The target is V-type ATP synthase subunit F from a Methanomicrobiales archaeon.

Target sequence: MKMAVLGDEDLVWGMMLAGIRKARITKGPDDTREALNEWLRSPEIGVILLAGYAADQVRPFLSTVRKSRRLYPLIIEIRDESRRESNQSDPVGSERMGGTHGEGSHG

Starting nanobody, numbered sequentially along the chain: QVQLQESGGGLVQAGGSLRLSCAASERTSSIIGRGWFRQAPGREREFLAQIKRKTGATYYAESVKDRTTISRDNAKNTVYLEMNNLNADDTGIYFCAALVMPPGRNKDVELYWGQGTQVTVSS

Predicted starting complex, target first:
Amino acid sequence: MKMAVLGDEDLVWGMMLAGIRKARITKGPDDTREALNEWLRSPEIGVILLAGYAADQVRPFLSTVRKSRRLYPLIIEIRDESRRESNQSDPVGSERMGGTHGEGSHG
Amino acid sequence: QVQLQESGGGLVQAGGSLRLSCAASERTSSIIGRGWFRQAPGREREFLAQIKRKTGATYYAESVKDRTTISRDNAKNTVYLEMNNLNADDTGIYFCAALVMPPGRNKDVELYWGQGTQVTVSS
């Protein structure tokens, strides 16, 4: 079984250097759902490493997947505390009350 | 298809410096990052440094960050690695790498490697 990674450029670069050979960069929720749907149907993929911000963008979709009878792949969310460099105005939970992505810990 | 060619390896005295170059076969916007790695005899390939195409931001392995610099010349489509104060533990094959995002929708990112260049540190 293989591992796959889905997230931003930094995560992808780091994970591919660590030996992961299946990787995609996601630019938004549509990209994320499309990649996940494809990988959920791929019998060779046992683990998906998913950037936390990307997971937050598709929370209902992930909820549906986690309720399925599927044993594999496991979707593991990776908290990205270094997001500040790629998003200087990314709020530390203070940007816009209720209307923002908020903190990446919403899991 | 990206081809990478390292140069600048060879025999270096302990305490000396290493200066490597890595030319990519062509300019392409699909390359999103470049990096340097090495592999010592009997060990796994080790990350040394990377540089992002869009921002030019650099990142270094903690073990070498105080004596290592990655830089680039976009006109020559070339990245460089400088490392100072070499010792025997720096002996190995040095590889450059390129991270490529092919054009199109929903494409897998690809990682390309150069052939590597031998660096040997002697006393």

All structures and outcomes here are computed, and none is measured.

## Design 1: Q50M

With Q50M, the binder's predicted association with the target seems to hold, so the starting design remains the incumbent, the best so far. In CDR2, Q50 packs against target W13 and hydrogen-bonds to it. Methionine gives up the bond but contacts both W13 and L17 as the pose shifts. Added nonpolar contact may offset the polar loss.

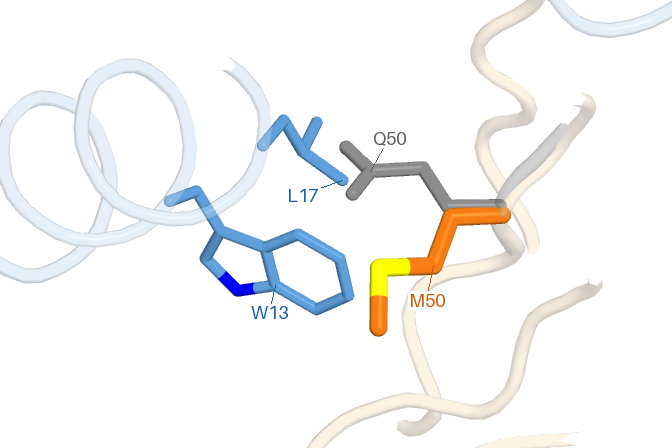
Q50M near target W13 and L17, with the old binder overlaid on the new pose, the old side chain gray, the new one orange and target residues blue. The close-ups each come from a single predicted structure, whose polar contacts are dashed; only those that persist from model to model count as bonds in the text.

## Design 2: R105Q

Carrying R105Q, the binder is probably no different from the incumbent in predicted binding. Neutral glutamine removes this CDR3 residue's salt bridge to target E34 and finds no lasting partner. That bridge appears dispensable, and the mutation is not kept.

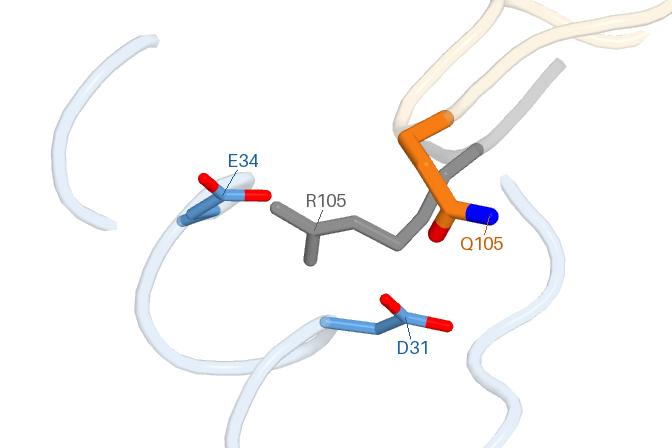
R105Q with target D31 and E34.

## Design 3: G33E+R34G+L99Y

With G33E+R34G+L99Y, the binder likely ranks below the incumbent in predicted binding. In CDR1, E33 packs against target W13, which glycine only grazed, while position 34 stays marginal. In CDR3, Y99 keeps leucine's contact with W13 and adds target M16. The added contacts do not explain the decline, and no single mutation can be blamed.

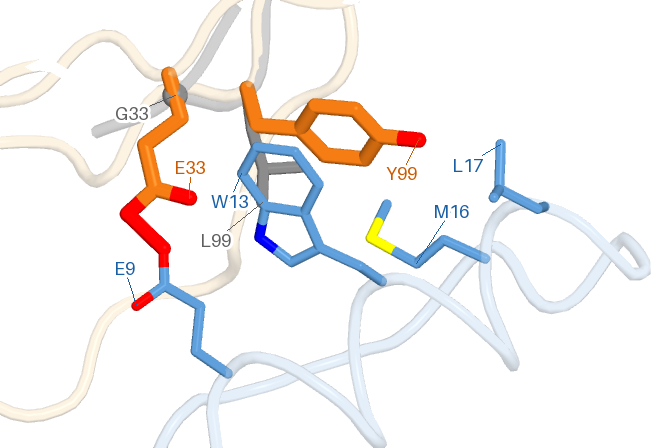
L99Y and G33E near target E9, W13, M16 and L17, with the old binder overlaid on the new pose.

## Design 4: L99Y

The L99Y variant is expected to show weaker binding than the incumbent. Binder L99 rests against target W13, whereas tyrosine only brushes M16 and L17. Binder I32 and K52 move onto W13, but binder L111 loses target M16. The rigid ring seems to fit this helical surface less well than leucine, and it may also account for the decline in design 3.

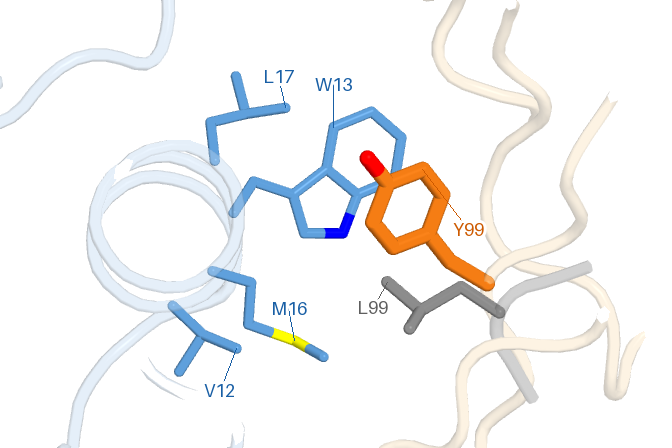
L99Y with target V12, W13, M16 and L17.

## Design 5: I32Y

Judged against the incumbent, the I32Y variant's predicted hold on the target is firmer. In CDR1, tyrosine retains isoleucine's packing against target E9 and extends to I25 on a strand. That reach may help, although the pose also shifts and binder V109 loses target V12 and M16. This design becomes the incumbent.

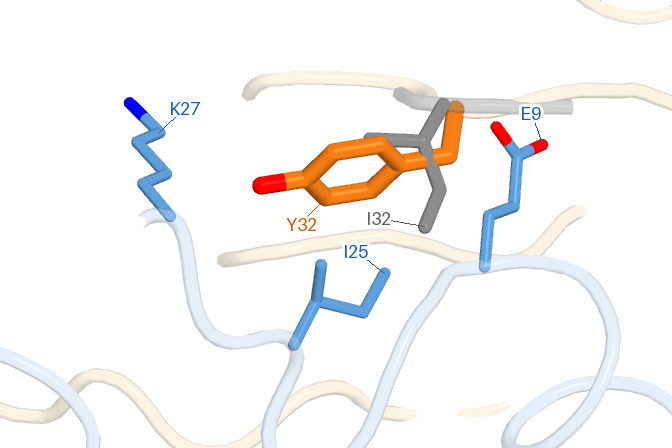
I32Y near target E9, I25 and K27, with the old binder overlaid on the new pose.

## Design 6: G33R+L99R+K107Y

The predicted binding outcome for G33R+L99R+K107Y, relative to the incumbent, is a large loss. No reliable pose emerges, so the new contacts are unknown. In the incumbent, binder G33 grazes target E9 and W13, L99 packs against V12 and W13, and CDR3 residue K107 lies against R24 and pairs with E34. Placing a charge on the nonpolar patch and removing a salt bridge are both plausible costs.

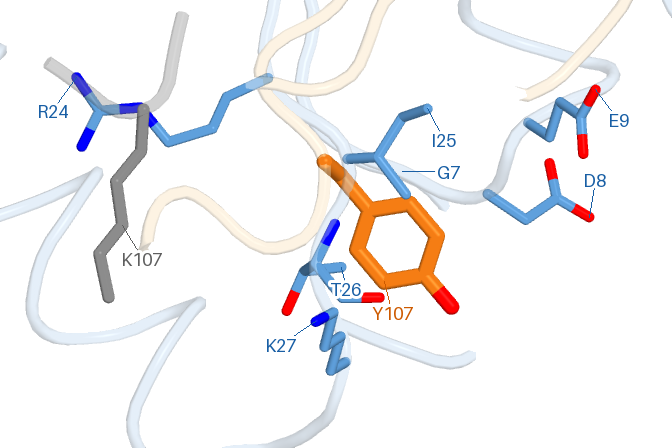
K107Y overlaid on the earlier design's pose, near target E9, R24, I25 and K27.

## Design 7: Y59S+L99F

With Y59S+L99F, the modelled association seems to deteriorate relative to the incumbent. CDR2 position 59 has no persistent target contact before or after. Binder F99 trades target V12 for M16 and L17 while keeping W13, and binder L111 loses W13. The ring may crowd its neighbour, although its effect is not isolated.

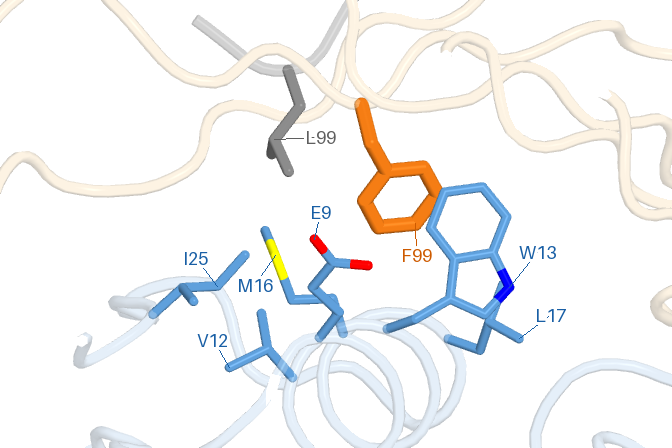
L99F with target V12, W13, M16 and L17.

## Design 8: A57T

Carrying A57T, the binder is predicted to bind much as the incumbent does. Neither alanine nor threonine at this CDR2 position engages the target consistently, so the added hydroxyl presumably has little to act on. The incumbent stands.

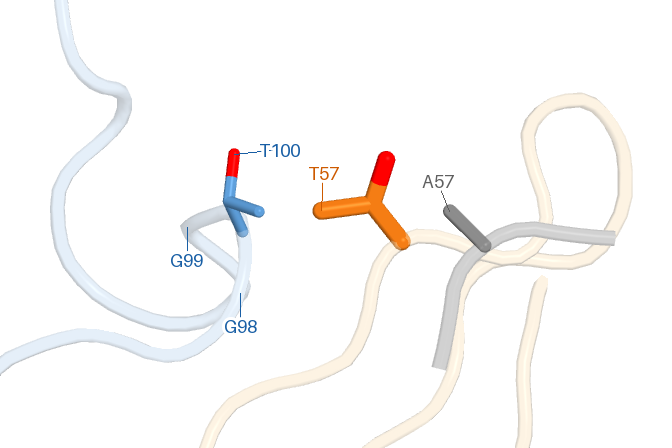
A57T with target G98, G99 and T100.

## Design 9: G35H+Y59N+L99G

With G35H+Y59N+L99G, the binder likely falls below the incumbent in computed binding. CDR1 position 35 goes from grazing target W13 to packing against L17, and position 59 still has no stable partner. Glycine at binder position 99 loses target V12 and scarcely reaches W13, while binder Q50 also stops packing against W13. Removing leucine's nonpolar bulk is a plausible, though unisolated, cause.

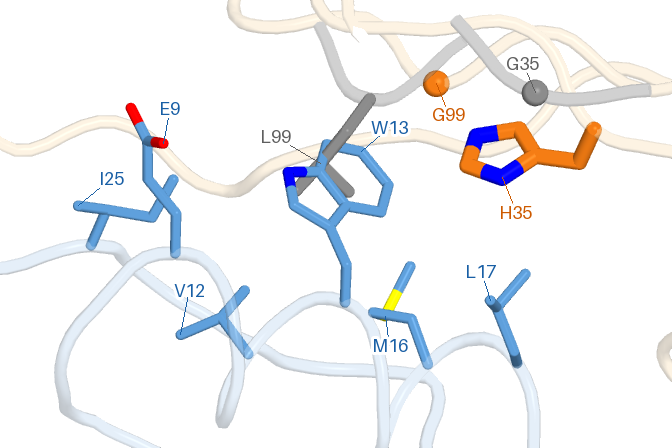
L99G and G35H with target V12, W13, M16 and L17.

## Design 10: V109A

The V109A variant is expected to bind more weakly than the incumbent. In CDR3, V109 forms a backbone-to-backbone hydrogen bond with target A23 and packs against A23 and I25. Alanine preserves the bond and the A23 contact but falls short of I25. Binder M101 picks up I25, apparently without making up for valine's branched side chain.

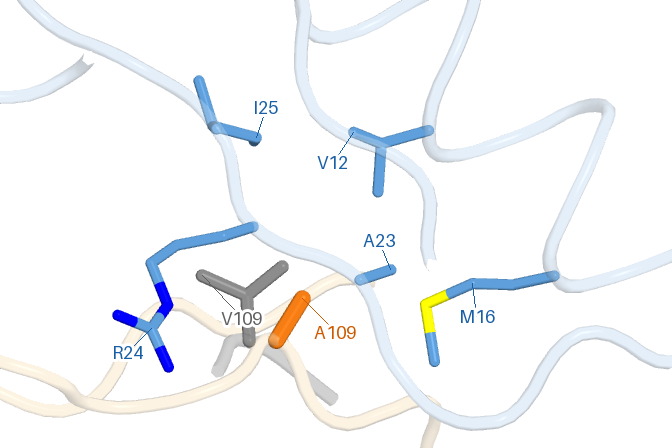
V109A with target V12, M16, A23, R24 and I25.

## Design 11: L99P

Compared with the incumbent, the L99P variant's modelled hold on the target is looser. Proline keeps target W13 but loses V12, even as binder V109 regains target V12 and M16. Its shorter reach and constrained backbone may both matter. Smaller and larger side chains alike seem to fit here less well than leucine.

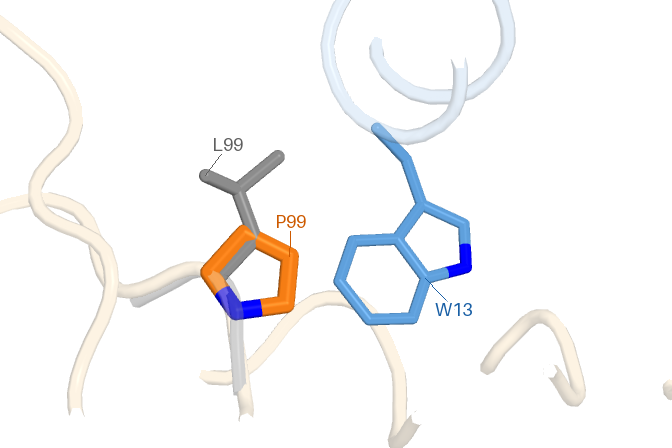
L99P beside target W13, with the old binder overlaid on the new pose.

## Design 12: A98S+L99Y+K107R

For A98S+L99Y+K107R, the computed binding outcome against the incumbent is a large loss. All of these mutations lie in CDR3. S98 loses alanine's faint contact with target W13, and Y99 exchanges target V12 for M16 while binder L111 loses W13. R107 keeps lysine's charge but not its salt bridge to target E34, and only skims A23 and R24. Disturbing both the helix and strand contacts may explain the size of the drop.

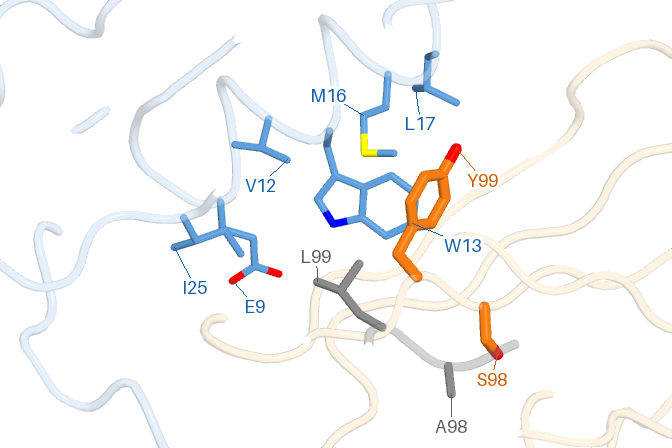
L99Y and A98S with target V12, W13, M16 and L17.

## Design 13: Y59D+M101R+D108E

With Y59D+M101R+D108E, the predicted association seems to improve, and this design becomes the incumbent. In CDR3, the longer E108 keeps aspartate's salt bridge to target K22, loses the one to R24, and reaches W39 with packing and a hydrogen bond. Binder R53 also gains a backbone hydrogen bond to target E9.

Binder D59 makes no sustained contact, and previously unengaged position 101 now places arginine near the like-charged target K27. Binder E108 similarly approaches target E38. The W39 contact may outweigh these repulsions, but the mutations are not tested separately.

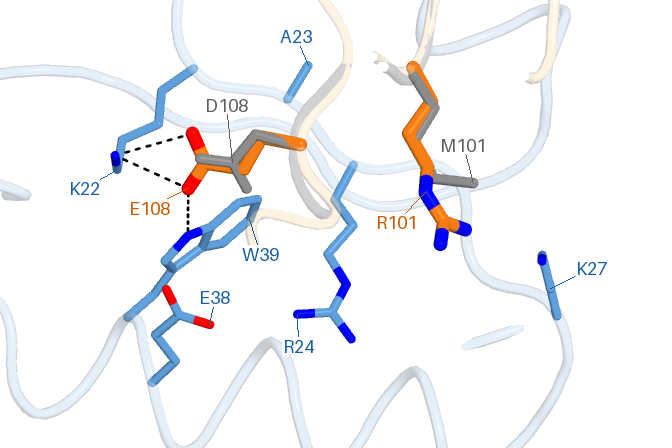
D108E and M101R with target K22, R24, K27, E38 and W39.

## Design 14: Y32S+G33I

Carrying Y32S+G33I, the binder is predicted to be stronger than the incumbent, which it replaces. Binder S32 exchanges tyrosine's packing against target E9 and I25 for a hydrogen bond to E9. I33 loses glycine's backbone hydrogen bond to E9 and has no regular contact of its own.

In the shifted pose, binder R34 forms salt bridges with target E9 and D10, while binder L99 loses target V12. The pair may reshape CDR1 so that an existing arginine meets the acidic patch. Bulk at position 32 is evidently not essential.

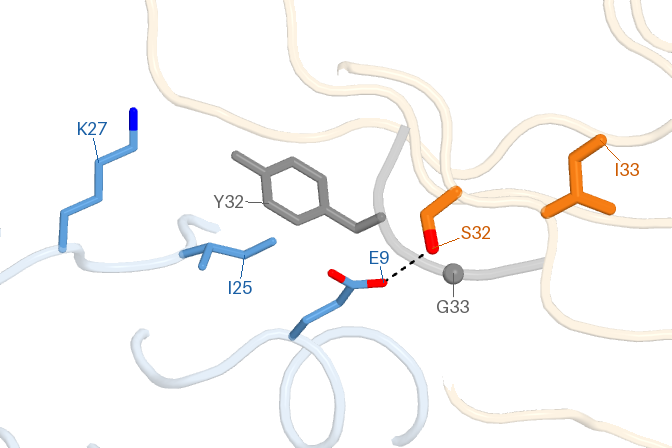
Y32S and G33I with target E9, I25 and K27.

## Design 15: S30R+R53W+V109A

With S30R+R53W+V109A, the binder likely sits below the incumbent in predicted binding. CDR1 position 30 has no stable contact with either side chain. In CDR2, W53 still packs against target E9 but cannot form arginine's salt bridge. Binder A109 retains its backbone bond to target A23 while losing the packing against A23 and I25. V109A is unfavorable alone in design 10, so the cost of R53W remains uncertain.

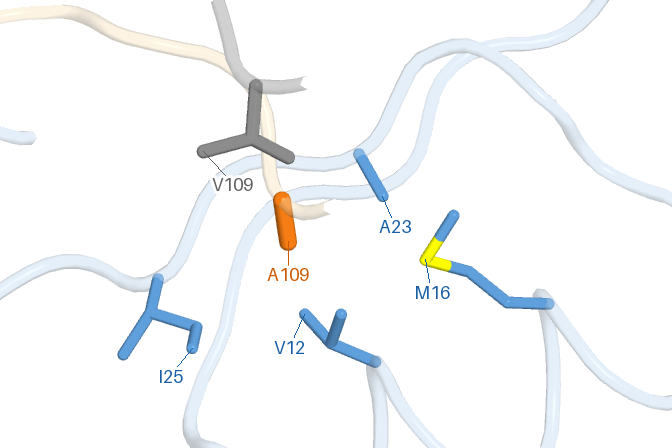
V109A with target V12, M16, A23 and I25.

## Design 16: R105K+E108D

The R105K+E108D variant is expected to show binding on par with the incumbent and is not kept. Binder K105 brushes target E34, where arginine now has no steady partner. D108 gives up the hydrogen bond to target W39 but pairs with both K22 and R24. Either acid seems to serve beside these basic residues, which weakens the case for W39 as the source of design 13's gain.

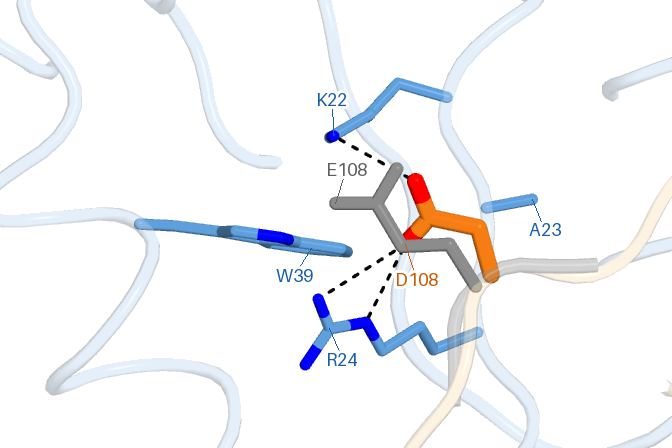
E108D with target K22, A23, R24 and W39.

## Design 17: R34M+L99Q+E108L

Judged against the incumbent, the R34M+L99Q+E108L variant's predicted hold is far looser. No dependable pose is obtained. The mutations remove the charge with which binder R34 pairs with target E9 and D10, make polar the residue that covers target W13, and replace the acid that engages target K22 and W39. Each is a plausible mismatch, but their shares cannot be separated.

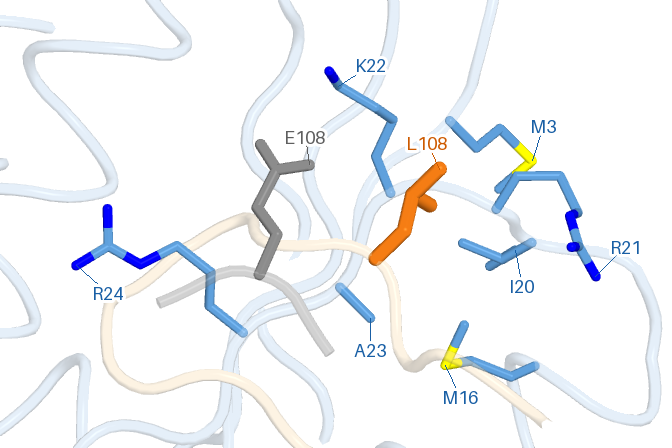
E108L overlaid on the earlier design's pose, near target R21, K22, A23 and R24.

## Design 18: A57T+D59Y

The predicted binding outcome for A57T+D59Y is a wash, and the incumbent stays. Binder position 57 remains without a consistent partner, while Y59 makes only a glancing contact with target E103 that aspartate lacks. Both CDR2 positions appear peripheral.

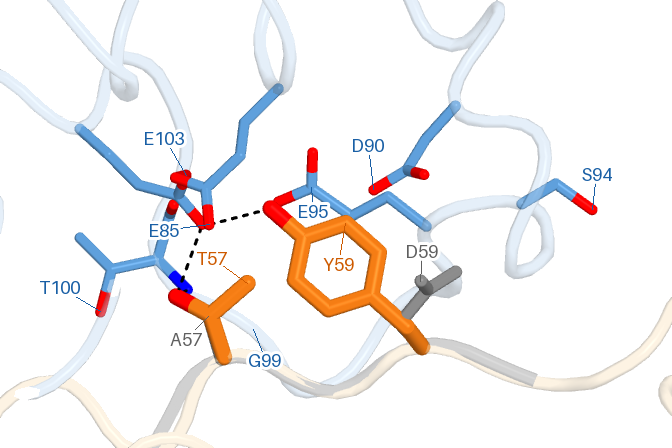
D59Y and A57T near target E95, G99, T100 and E103, with the old binder overlaid on the new pose.

## Design 19: D59Y

With D59Y alone, the modelled association seems to hold at the incumbent's level, and the mutation is not kept. The restored tyrosine just reaches target R96, whereas aspartate has no lasting contact. This suggests that Y59D contributes little to the gain in design 13.

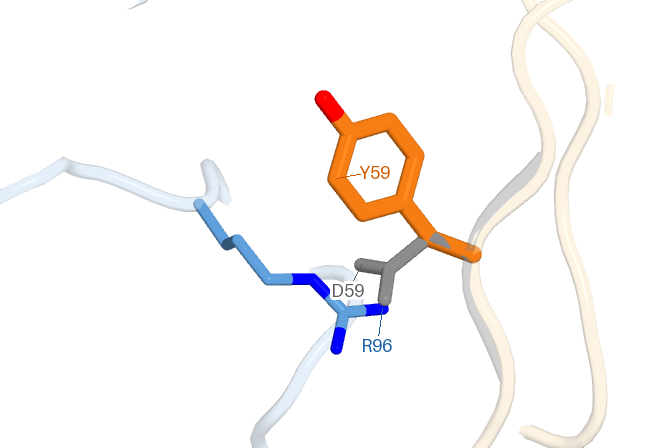
D59Y beside target R96, with the old binder overlaid on the new pose.

## Final design and target preferences

The best overall is design 14, which carries I32S+G33I+Y59D+M101R+D108E relative to the start. Its predicted binding is far better than that of the starting nanobody, and its interface is modelled with confidence.

Final sequence: QVQLQESGGGLVQAGGSLRLSCAASERTSSISIRGWFRQAPGREREFLAQIKRKTGATDYAESVKDRTTISRDNAKNTVYLEMNNLNADDTGIYFCAALVRPPGRNKEVELYWGQGTQVTVSS

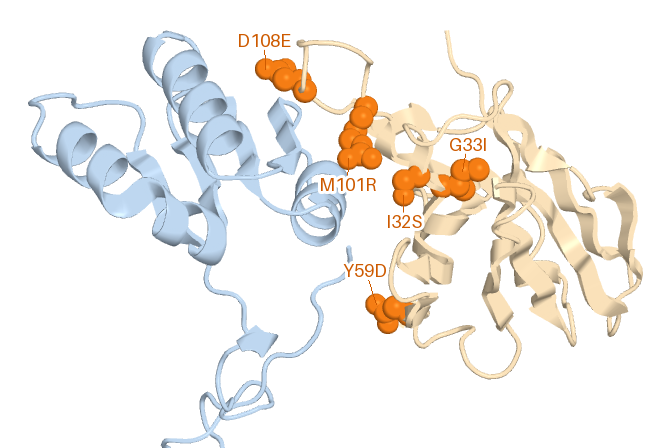
The whole final complex, with the target pale blue, the binder pale orange and side chains that differ from the start shown as orange spheres.

The predictions favor nonpolar cover for the helical surface formed by target W13, M16 and L17. Binder F37, A97, L99, L111 and W113 supply it, with Q50 hydrogen-bonding to W13, although methionine is tolerated there. Leucine is preferred at position 99. Tyrosine and proline each fare worse alone, and every combination that replaces it also declines.

At the acidic target residues E9 and D10, the predictions favor positive charges and hydrogen-bond donors, provided by binder R34, K52, R53 and S32. Along the target's strand, they favor valine at binder position 109, bonded through its backbone to A23 and packed against I25. They also favor an acid, either glutamate or aspartate, at 108 beside target K22 and R24. Binder K107, which lies against target R24 and pairs with D31, seems worth retaining, although it is only ever changed alongside L99.

Binder positions 57, 59 and 105 appear to offer little. The predictions argue against replacing L99, shortening V109, or removing the charges that face the target's acidic and basic patches, with the last point resting on combined mutations. Extra contacts alone are a poor guide, since several designs gain them and still decline in predicted binding.